# Side-chain choices for a nanobody against a Knr4/Smi1-like protein

A single tryptophan sits on a strand of the binding site, which also takes in helices and loops rich in acidic residues. The target is a Knr4/Smi1-like domain-containing protein, possibly one domain of it, and the binder is a nanobody. All structures and binding effects here are inferred by computation, not observed.

Target sequence: MNSVHEIIEKIHNEWEIEPKKAIQRGMECPFPLQCSLNLKSKIYPQIPQVLLPKVLENFYTVSNGADLFKDQEYGQWGLKLYSIEEVIFASKIYKSNRNNDALQSDLIIGEFYGDSDLLLVRCDPNSDDYGSIFVVLPIDQRQDWYIVANTFQEFISKFYETQGDKFWEP

Starting nanobody: EVQLVESGGGLVQPGGSLRLSCAASGFPIGFASVSWVRQAPGKGLEWIGRIRRLGSIKYNPSLKSLVTISRDNSKNTLYLQMNSLRAEDTATYYCARPVNGELYKMYWGQGTTVTVSS

Predicted starting complex, target first:
């Protein structure tokens, strides 16, 4: 499995220069996709009272957020990975909106363009699910959400290999 | 600009059937998550169901036996088939999709009204 740094380098080289058509599930996307990275930042991410999984820290030391496989024609596809400031803000909103089933150790690290789904990482180091990646389905109960990877490294690797497909959906 | 326009509402007798349409513009409906929602007079919003890119559908469990969601990507249109209608199904029916990049915000259509009455 490629490291987060290796995957970000491939994205930079293959998907950042110009929009291009992706192949998802054997089919050509009807609109061009592009990635945009924020490579200017070499910061150690700091979120109050949160221990980030190491592979996620590694992402932020390379890129403080990103647009991955974003639909360049309609803006209705792709993943926005939040900057650290956006993670803090979005996690507060998420917890405020889901008093019944949000956990303190939930961290919102991104959003999907064109729908309401969010990308969530589990940040409780004492839990068996530490570092696991979930897709939040806002109209569903927590038990119906997708567990899409056991680590951010696994998630970003598969997301890159499928050229931005929502590979967790049937 | 994203637009959603519902149609097909009207008066229907109890036990009857009706198919509603939601015509989308400004985005390809086959690449977005789009929902049907209804609001009975004087009541809150009730989610009916949602269809996603590859055609997977999730229904409100209390309505699953009464409704069918379908989509025609070539017409950029979402459908709601309703069967065995009852007076309690009287409502304004909306289609809705998320605002790009906005948590819990939706684009809404203007709605189409269904009245179930003898």
């Amino acid at each position: 499995m490629n490291s987060v740094h290796e995957i970000i380098e491939k994205i930079h080289n293959e998907w950042e220069i110009e929009p291009k058509k992706a192949i998802q599930r054997g089919m050509e996307c009807p609109f061009p996709l592009q990635c945009s990275l924020n490579l200017k930042s070499k910061i150690y991410p700091q979120i109050p009272q949160v221990l980030l999984p190491k592979v996620l820290e590694n992402f932020y030391t390379v890129s403080n957020g990103a647009d991955l496989f974003k639909d360049q024609e309609y803006g209705q596809w792709g993943l926005k990975l939040y900057s650290i400031e956006e993670v803090i803000f979005a996690s507060k909103i998420y917890k405020s909106n889901r008093n019944n089933d949000a956990l303190q150790s939930d961290l919102i690290i991104g959003e999907f363009y064109g729908d309401s789904d969010l990308l969530l990482v589990r940040c409780d180091p004492n839990s068996d699910d530490y570092g696991s990646i979930f897709v939040v389905l806002p109209i569903d109960q927590r038990q119906d959400w997708y567990i899409v990877a056991n680590t951010f490294q696994e998630f970003i690797s598969k997301f890159y290999e499928t050229q931005g497909d929502k590979f967790w959906e049937p | 600009e994203v637009q959603l326009v519902e149609s097909g509402g009207g008066l229907v007798q109890p036990g009857g059937s009706l198919r509603l349409s939601c015509a989308a513009s400004g985005f390809p409906i086959g690449f977005a998550s789009v929902s049907w929602v209804r609001q009975a007079p004087g009541k809150g919003l009730e989610w009916i169901g949602r269809i996603r890119r590859l055609g997977s559908i999730k229904y409100n469990p209390s309505l699953k036996s009464l409704v069918t969601i379908s989509r025609d990507n070539s017409k950029n249109t979402l459908y709601l088939q309703m069967n065995s209608l009852r007076a309690e199904d009287t409502a304004t029916y909306y289609c809705a999709r998320p605002v790009n990049g906005e948590l819990y915000k939706m684009y809404w259509g203007q709605g189409t009204t269904v009245t179930v009455s003898s």

Numbering is sequential along each chain and follows no antibody scheme. Residues belong to the binder unless marked as the target's. Each trial modifies, and is compared with, the template: the best design so far.

## Trial 1: Phe31Leu, Arg52Leu, Tyr104Arg

Binder Phe31 in CDR1 rests against target Pro30, Phe31 and Trp77. In CDR2, Arg52 forms salt bridges with target Asp117 and Glu169, while Tyr104 in CDR3 touches target Asn97. With all three replaced, the modelled interface deteriorates and the binder cannot be placed reliably. Lost charge pairing may contribute, but no substitution is isolated.

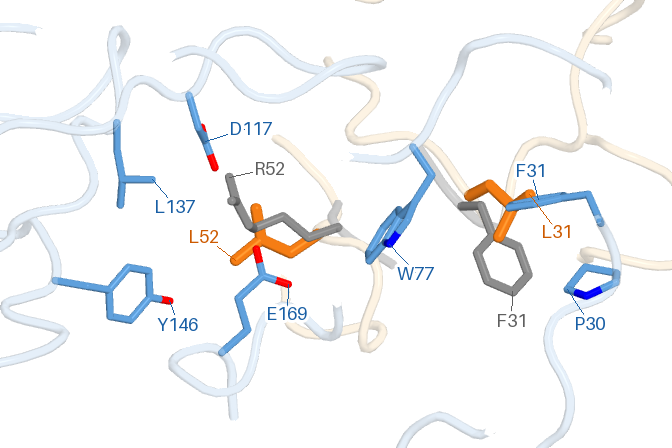
Phe31Leu and Arg52Leu laid onto the template's pose, with old side chains gray, new ones orange, and target residues including Pro30, Phe31, Trp77, Asp117 and Glu169 blue. The close-ups each come from a single predicted structure, whose polar contacts are dashed; the text counts only contacts that most of the models share.

## Trial 2: Gly101Arg

Gly101 in CDR3 hydrogen-bonds through its backbone to target Glu111. Arginine is predicted to destabilize the complex. No dependable pose emerges to explain why, though a nearby acid evidently does not guarantee that a positive charge will help.

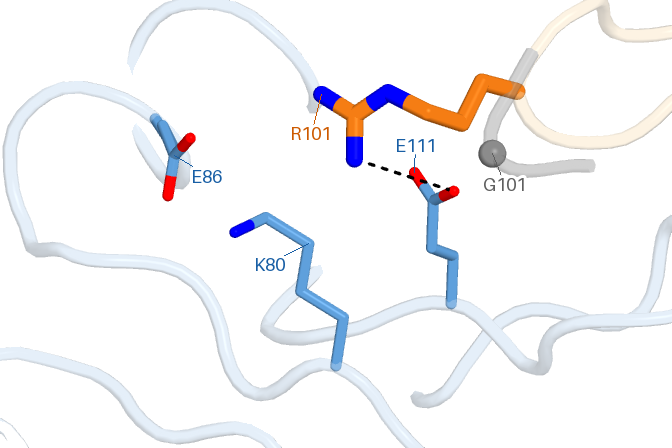
Gly101Arg with target Lys80, Glu86 and Glu111.

## Trial 3: Arg52Asp

This substitution reverses the charge of Arg52, which pairs with target Asp117 and Glu169 but also lies near target Lys166. Predicted affinity is lower, and the binder's placement becomes uncertain. Aspartate probably turns attraction to the acids into repulsion.

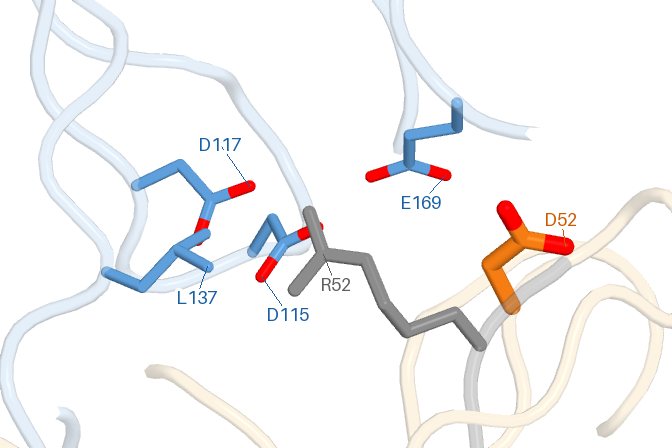
Arg52Asp with target Asp115, Asp117, Leu137 and Glu169.

## Trial 4: Phe31Tyr, Ser33Leu, Glu102Leu

In CDR1, binder Phe31 lies on target Pro30, Phe31 and Trp77, and binder Ser33 meets target Asp115. Glu102 in CDR3 only grazes target Glu111. The modelled interface improves greatly, and this variant becomes the template.

The pose shifts. Leu102 nestles against target Ala90, Ile93, Tyr94 and Leu118, with a backbone hydrogen bond to target Asn97. Tyr31 keeps the old ring's partners and adds target Cys29, whereas Leu33 makes little contact. Elsewhere, Arg97 gains a hydrogen bond to the backbone of target Gly114, and Asn100 switches its bond from target Gly75 to target Glu111. Covering a nonpolar patch with leucine is a plausible benefit, although the gain belongs to the three substitutions together.

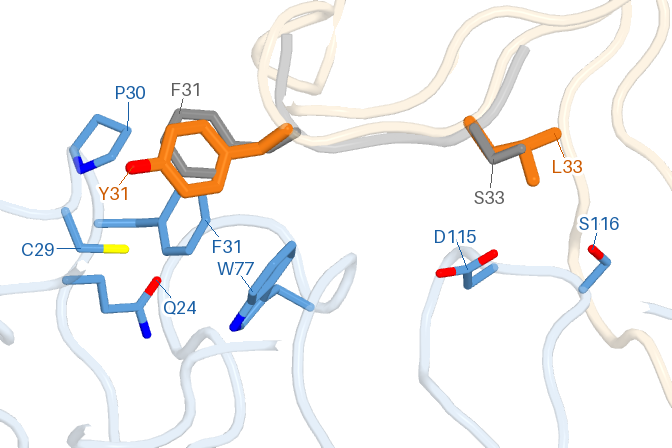
Phe31Tyr and Ser33Leu with target Cys29, Pro30, Phe31, Trp77, Asp115 and Ser116.

## Trial 5: Arg52Lys

Arg52 still bridges target Asp117 and Glu169. With lysine, the predicted effect is about neutral, so the template keeps arginine. Lys52 preserves those salt bridges and adds one to target Asp115. Set beside the aspartate result, this suggests that positive charge matters more here than the group carrying it.

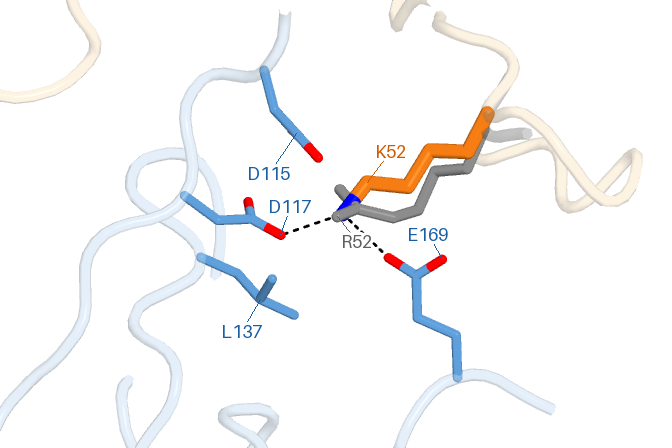
Arg52Lys with target Asp115, Asp117, Leu137 and Glu169.

## Trial 6: Leu54Phe, Arg97Gly, Tyr104Asp

Leu54 in CDR2 leans on target Arg25 and Glu169. In CDR3, Arg97 hydrogen-bonds to target Gln76 and Gly114, and binder Tyr104 contacts target Asn97 and Pro138. Predicted affinity is much lower for the combination.

Phe54 retains only target Arg25, Gly97 has no lasting contact, and Asp104 brings its negative charge near target Glu111. Lost hydrogen bonds, a more flexible loop and charge repulsion could all contribute.

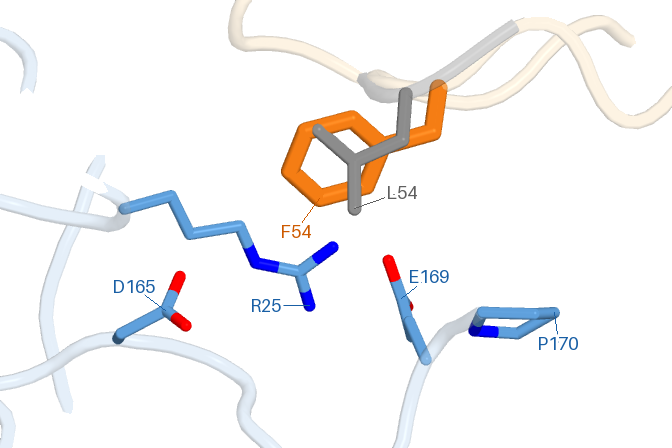
Leu54Phe with target Arg25, Asp165, Glu169 and Pro170.

## Trial 7: Lys58His

Lys58 in CDR2 makes salt bridges to target Asp140 and Asp144. The predicted effect of histidine is negative. His58 has no consistent partner, probably because it is too short to reach the acids and mostly uncharged at neutral pH.

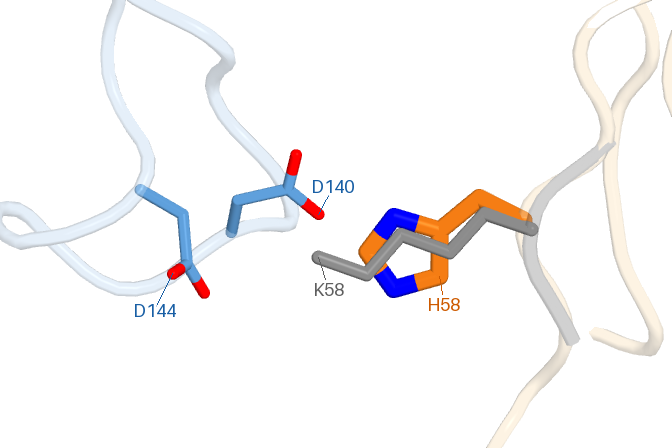
Lys58His with target Asp140 and Asp144.

## Trial 8: Leu54Lys

Leu54 touches the oppositely charged target residues Arg25 and Glu169. Placing lysine here is predicted to destabilize the complex. Lys54 keeps both contacts and hydrogen-bonds to the backbone of target Pro170, but its charge sits close to target Arg25. That repulsion may outweigh the new bond.

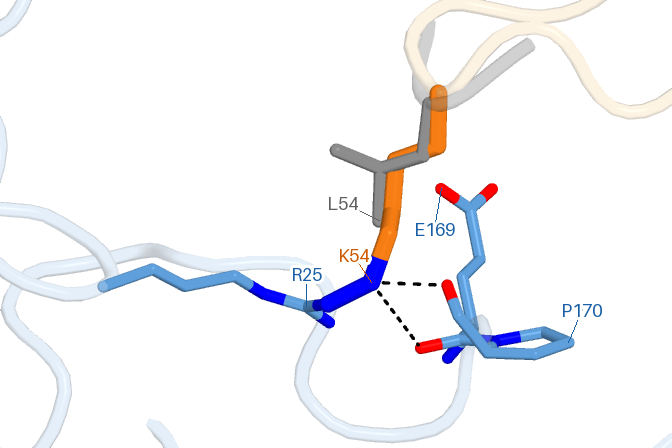
Leu54Lys with target Arg25, Glu169 and Pro170.

## Trial 9: Leu33Ser, Leu102Phe, Tyr104Phe

Leu33 brushes target Asp115 and Ser116, binder Leu102 covers the patch around target Ile93, and Tyr104 meets target Asn97 and Pro138. The modelled interface deteriorates when the three change together.

Ser33 remains marginal, and Phe104 keeps the tyrosine's partners. Phe102 reaches target Tyr82 and Phe89 but loses target Tyr94 and the backbone bond to target Asn97. Contacts change most at position 102, though this trial alone cannot assign the cause.

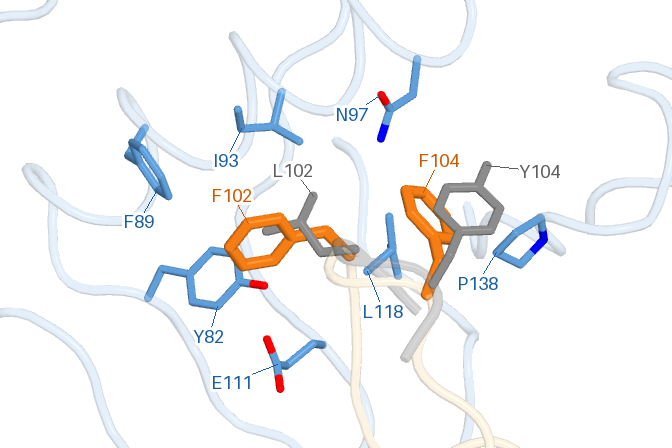
Leu102Phe and Tyr104Phe with target Tyr82, Phe89, Ile93, Asn97, Leu118 and Pro138.

## Trial 10: Leu102Phe

Leu102, now changed alone, contacts target Ala90, Ile93, Tyr94 and Leu118 and bonds through its backbone to target Asn97. Predicted affinity is lower with phenylalanine.

Phe102 gains target Phe89 but gives up target Tyr94, Leu118 and Asn97, while neighbouring binder Leu103 leaves target Ile93. The bulkier ring seems to reseat the loop less favorably, which could also account for the previous result.

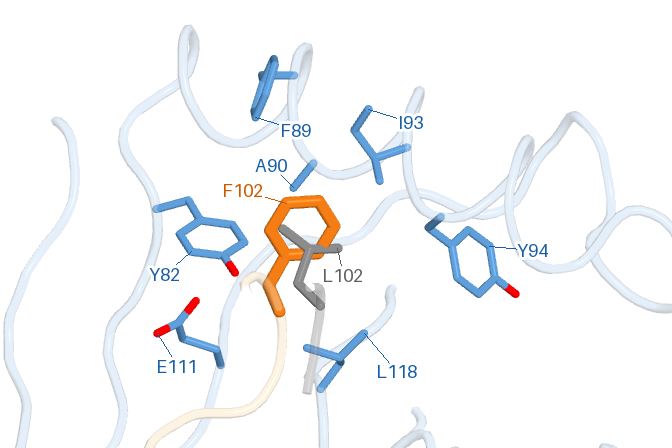
Leu102Phe with target Phe89, Ala90, Ile93, Tyr94 and Leu118.

## Trial 11: Tyr104Glu

Tyr104 lies against target Asn97 and Pro138. Glutamate leaves predicted affinity essentially unchanged, and the template stays as it is. Glu104 only skims target Asn97, so the ring's contacts appear to be worth little.

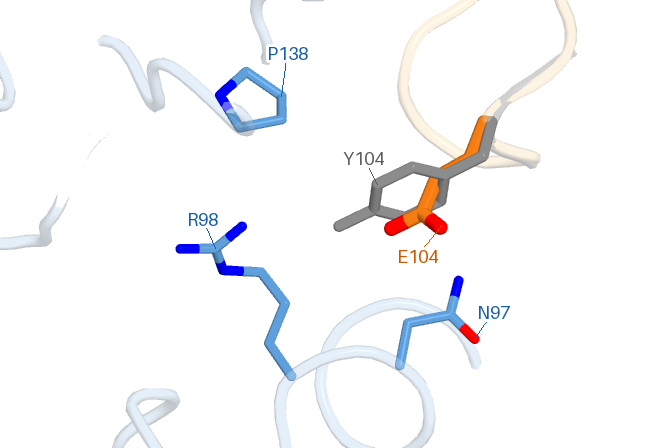
Tyr104Glu with target Asn97, Arg98 and Pro138.

## Trial 12: Leu33Ala, Pro98Arg, Asn100Ser

Pro98 in CDR3 sits on target Asp115 and Ser116, which binder Leu33 touches only lightly, and Asn100 hydrogen-bonds to target Glu111. The predicted effect is strongly negative.

Ala33 contacts target Asp115, Arg98 keeps only target Ser116, and Ser100 lacks the hydrogen bond. Although unchanged, Leu102 loses target Tyr94 and Asn97, and binder Leu103 loses target Ile93. Removing the rigid proline may unsettle CDR3, but its share cannot be separated from the others.

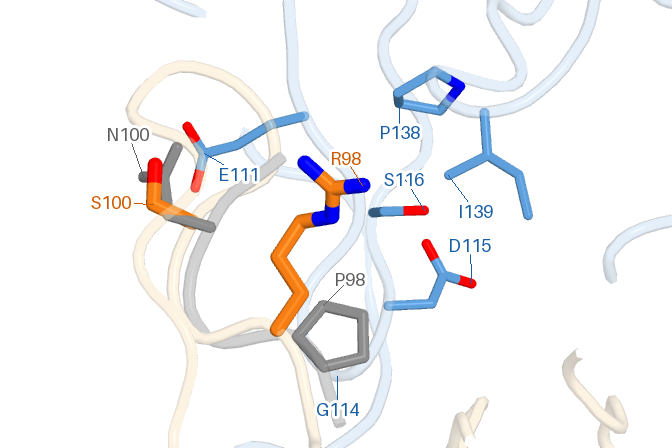
Pro98Arg and Asn100Ser with target Glu111, Gly114, Asp115 and Ser116.

## Trial 13: Pro98Phe, Asn100Ser, Gly101Phe

Pro98 rests on target Asp115 and Ser116, binder Asn100 bonds to target Glu111, and Gly101 makes faint contact with target Asp115, Ser116 and Pro138. Together, the substitutions are predicted to destabilize the complex.

Phe98 and Ser100 preserve their predecessors' contacts, and Phe101 spreads over target Ala90, Ile93, Tyr94, Glu111 and Leu118. Binder Arg97 loses target Gly114, but overall the contacts do not explain the decline. Replacing both proline and glycine may strain the loop.

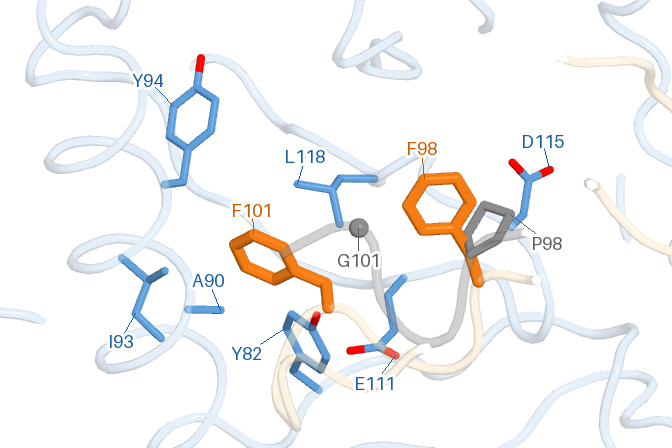
Gly101Phe and Pro98Phe with target Ala90, Ile93, Tyr94, Glu111, Asp115 and Leu118.

## Trial 14: Pro28Ile

Pro28 in CDR1 touches the rings of target Phe31 and Tyr74. Predicted affinity is higher with isoleucine, which is carried into the template.

Ile28 keeps both rings and adds target Pro30. The backbones of Ile28 and Tyr31 now hydrogen-bond to target Gln76, which loses its contact with binder Phe27 and its bond to binder Arg97. The gain may come from fuller nonpolar packing, helped by a backbone freed from proline's ring.

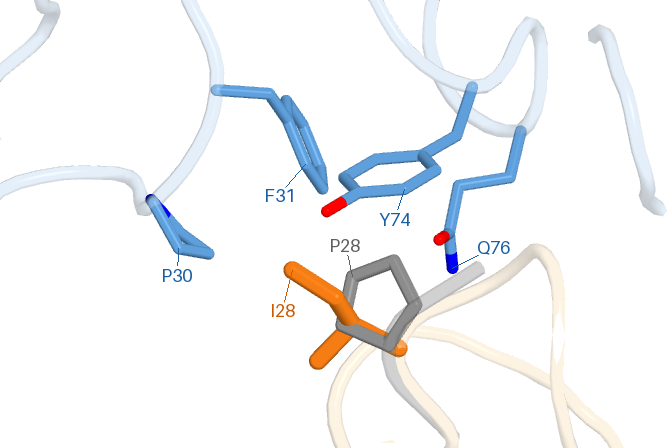
Pro28Ile with target Pro30, Phe31, Tyr74 and Gln76.

## Trial 15: Ile28Val

Ile28 lies against target Pro30, Phe31 and Tyr74, with its backbone bonded to target Gln76. The modelled interface holds about steady with valine, and the template retains isoleucine. Val28 makes the same contacts, suggesting that a smaller branched, nonpolar side chain suffices.

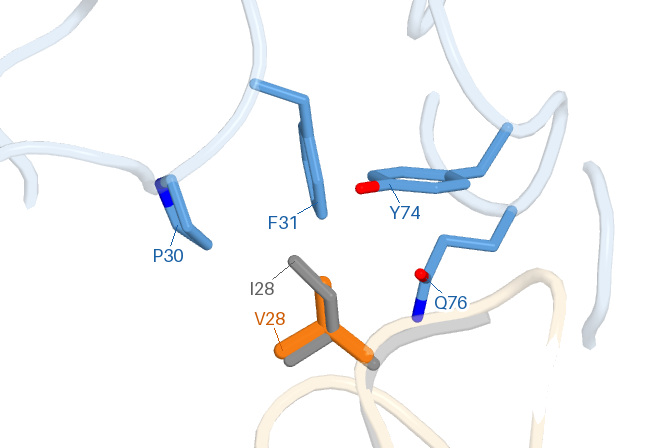
Ile28Val with target Pro30, Phe31, Tyr74 and Gln76.

## Trial 16: Pro98Phe, Gly101Phe, Tyr104Gly

Pro98 contacts target Asp115 and Ser116, binder Gly101 grazes those residues and target Leu118, and Tyr104 meets target Asn97. This set has a negative predicted effect.

Phe98 keeps only target Ser116, and Gly104 has no stable partner. Phe101 settles on target Ile93, Tyr94 and Leu118, while binder Leu102 loses target Ile93. The ring may compete with leucine for the same surface, though the other substitutions could matter too.

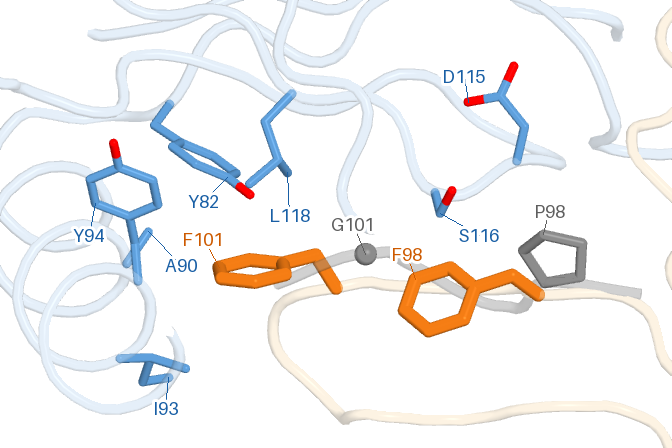
Gly101Phe and Pro98Phe, with the old binder laid onto the new pose, beside target Ile93, Tyr94, Asp115, Ser116 and Leu118.

## Trial 17: Ile28Asn

A polar residue of similar size replaces Ile28, which contacts target Pro30, Phe31, Tyr74 and Gln76. The modelled interface deteriorates. Asn28 retains the backbone bond to target Gln76 but none of the packing. Since valine keeps both, nonpolar contact is probably what this position needs.

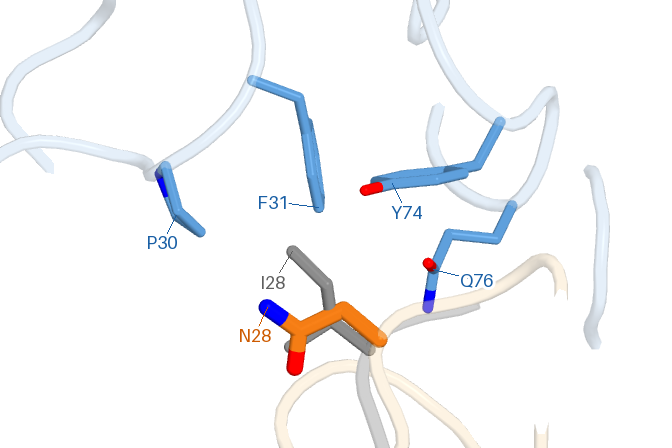
Ile28Asn with target Pro30, Phe31, Tyr74 and Gln76.

## Trial 18: Leu102Val

In this template, Leu102 covers target Ala90, Ile93 and Leu118. Shortening it to valine lowers predicted affinity. Val102 keeps those partners and adds target Tyr82, so its contacts offer no clear explanation. As phenylalanine also falls short, leucine's length and shape may simply fit the patch better.

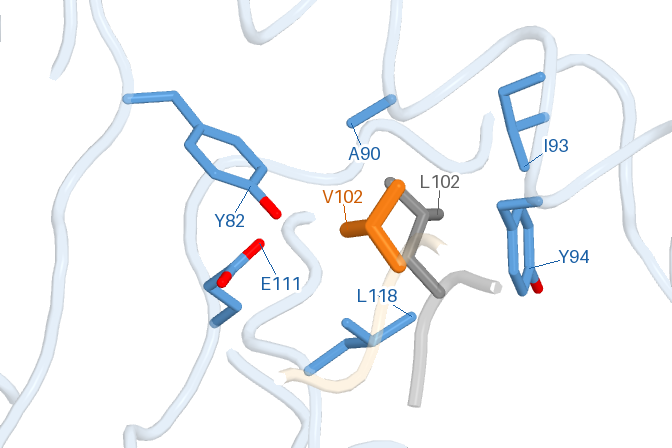
Leu102Val with target Tyr82, Ala90, Ile93 and Leu118.

## The best design and what the target favors

The best design comes from trial 14 and carries Pro28Ile, Phe31Tyr, Ser33Leu and Glu102Leu. Its interface is modelled with confidence, and its predicted affinity is much higher than the starting nanobody's.

Final sequence: EVQLVESGGGLVQPGGSLRLSCAASGFIIGYALVSWVRQAPGKGLEWIGRIRRLGSIKYNPSLKSLVTISRDNSKNTLYLQMNSLRAEDTATYYCARPVNGLLYKMYWGQGTTVTVSS

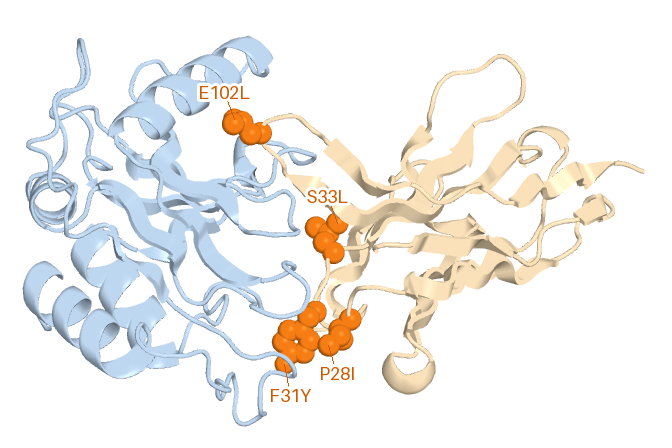
The whole final complex, with the target pale blue, the binder pale orange and side chains that differ from the start as orange spheres.

The predictions favor nonpolar contact at two patches. In CDR1, isoleucine or valine at position 28 meets target Pro30, Phe31 and Tyr74, while an aromatic ring at binder position 31 reaches target Trp77, although that position is never varied alone. In CDR3, leucine at 102 suits target Ala90, Ile93 and Leu118 better than phenylalanine or valine does.

They also favor positive charges facing the target's acids: arginine or lysine at 52 for target Asp117 and Glu169, and lysine at 58 for target Asp140 and Asp144. Binder Arg97, Pro98 and Asn100 seem worth keeping, on evidence from combined substitutions only, whereas position 104 tolerates glutamate in place of its ring.

The predictions argue against asparagine at 28, aspartate at 52, lysine at 54 beside target Arg25, histidine at 58 and arginine at 101. Combinations that put phenylalanine at both 98 and 101 are also disfavored, despite the contacts they add.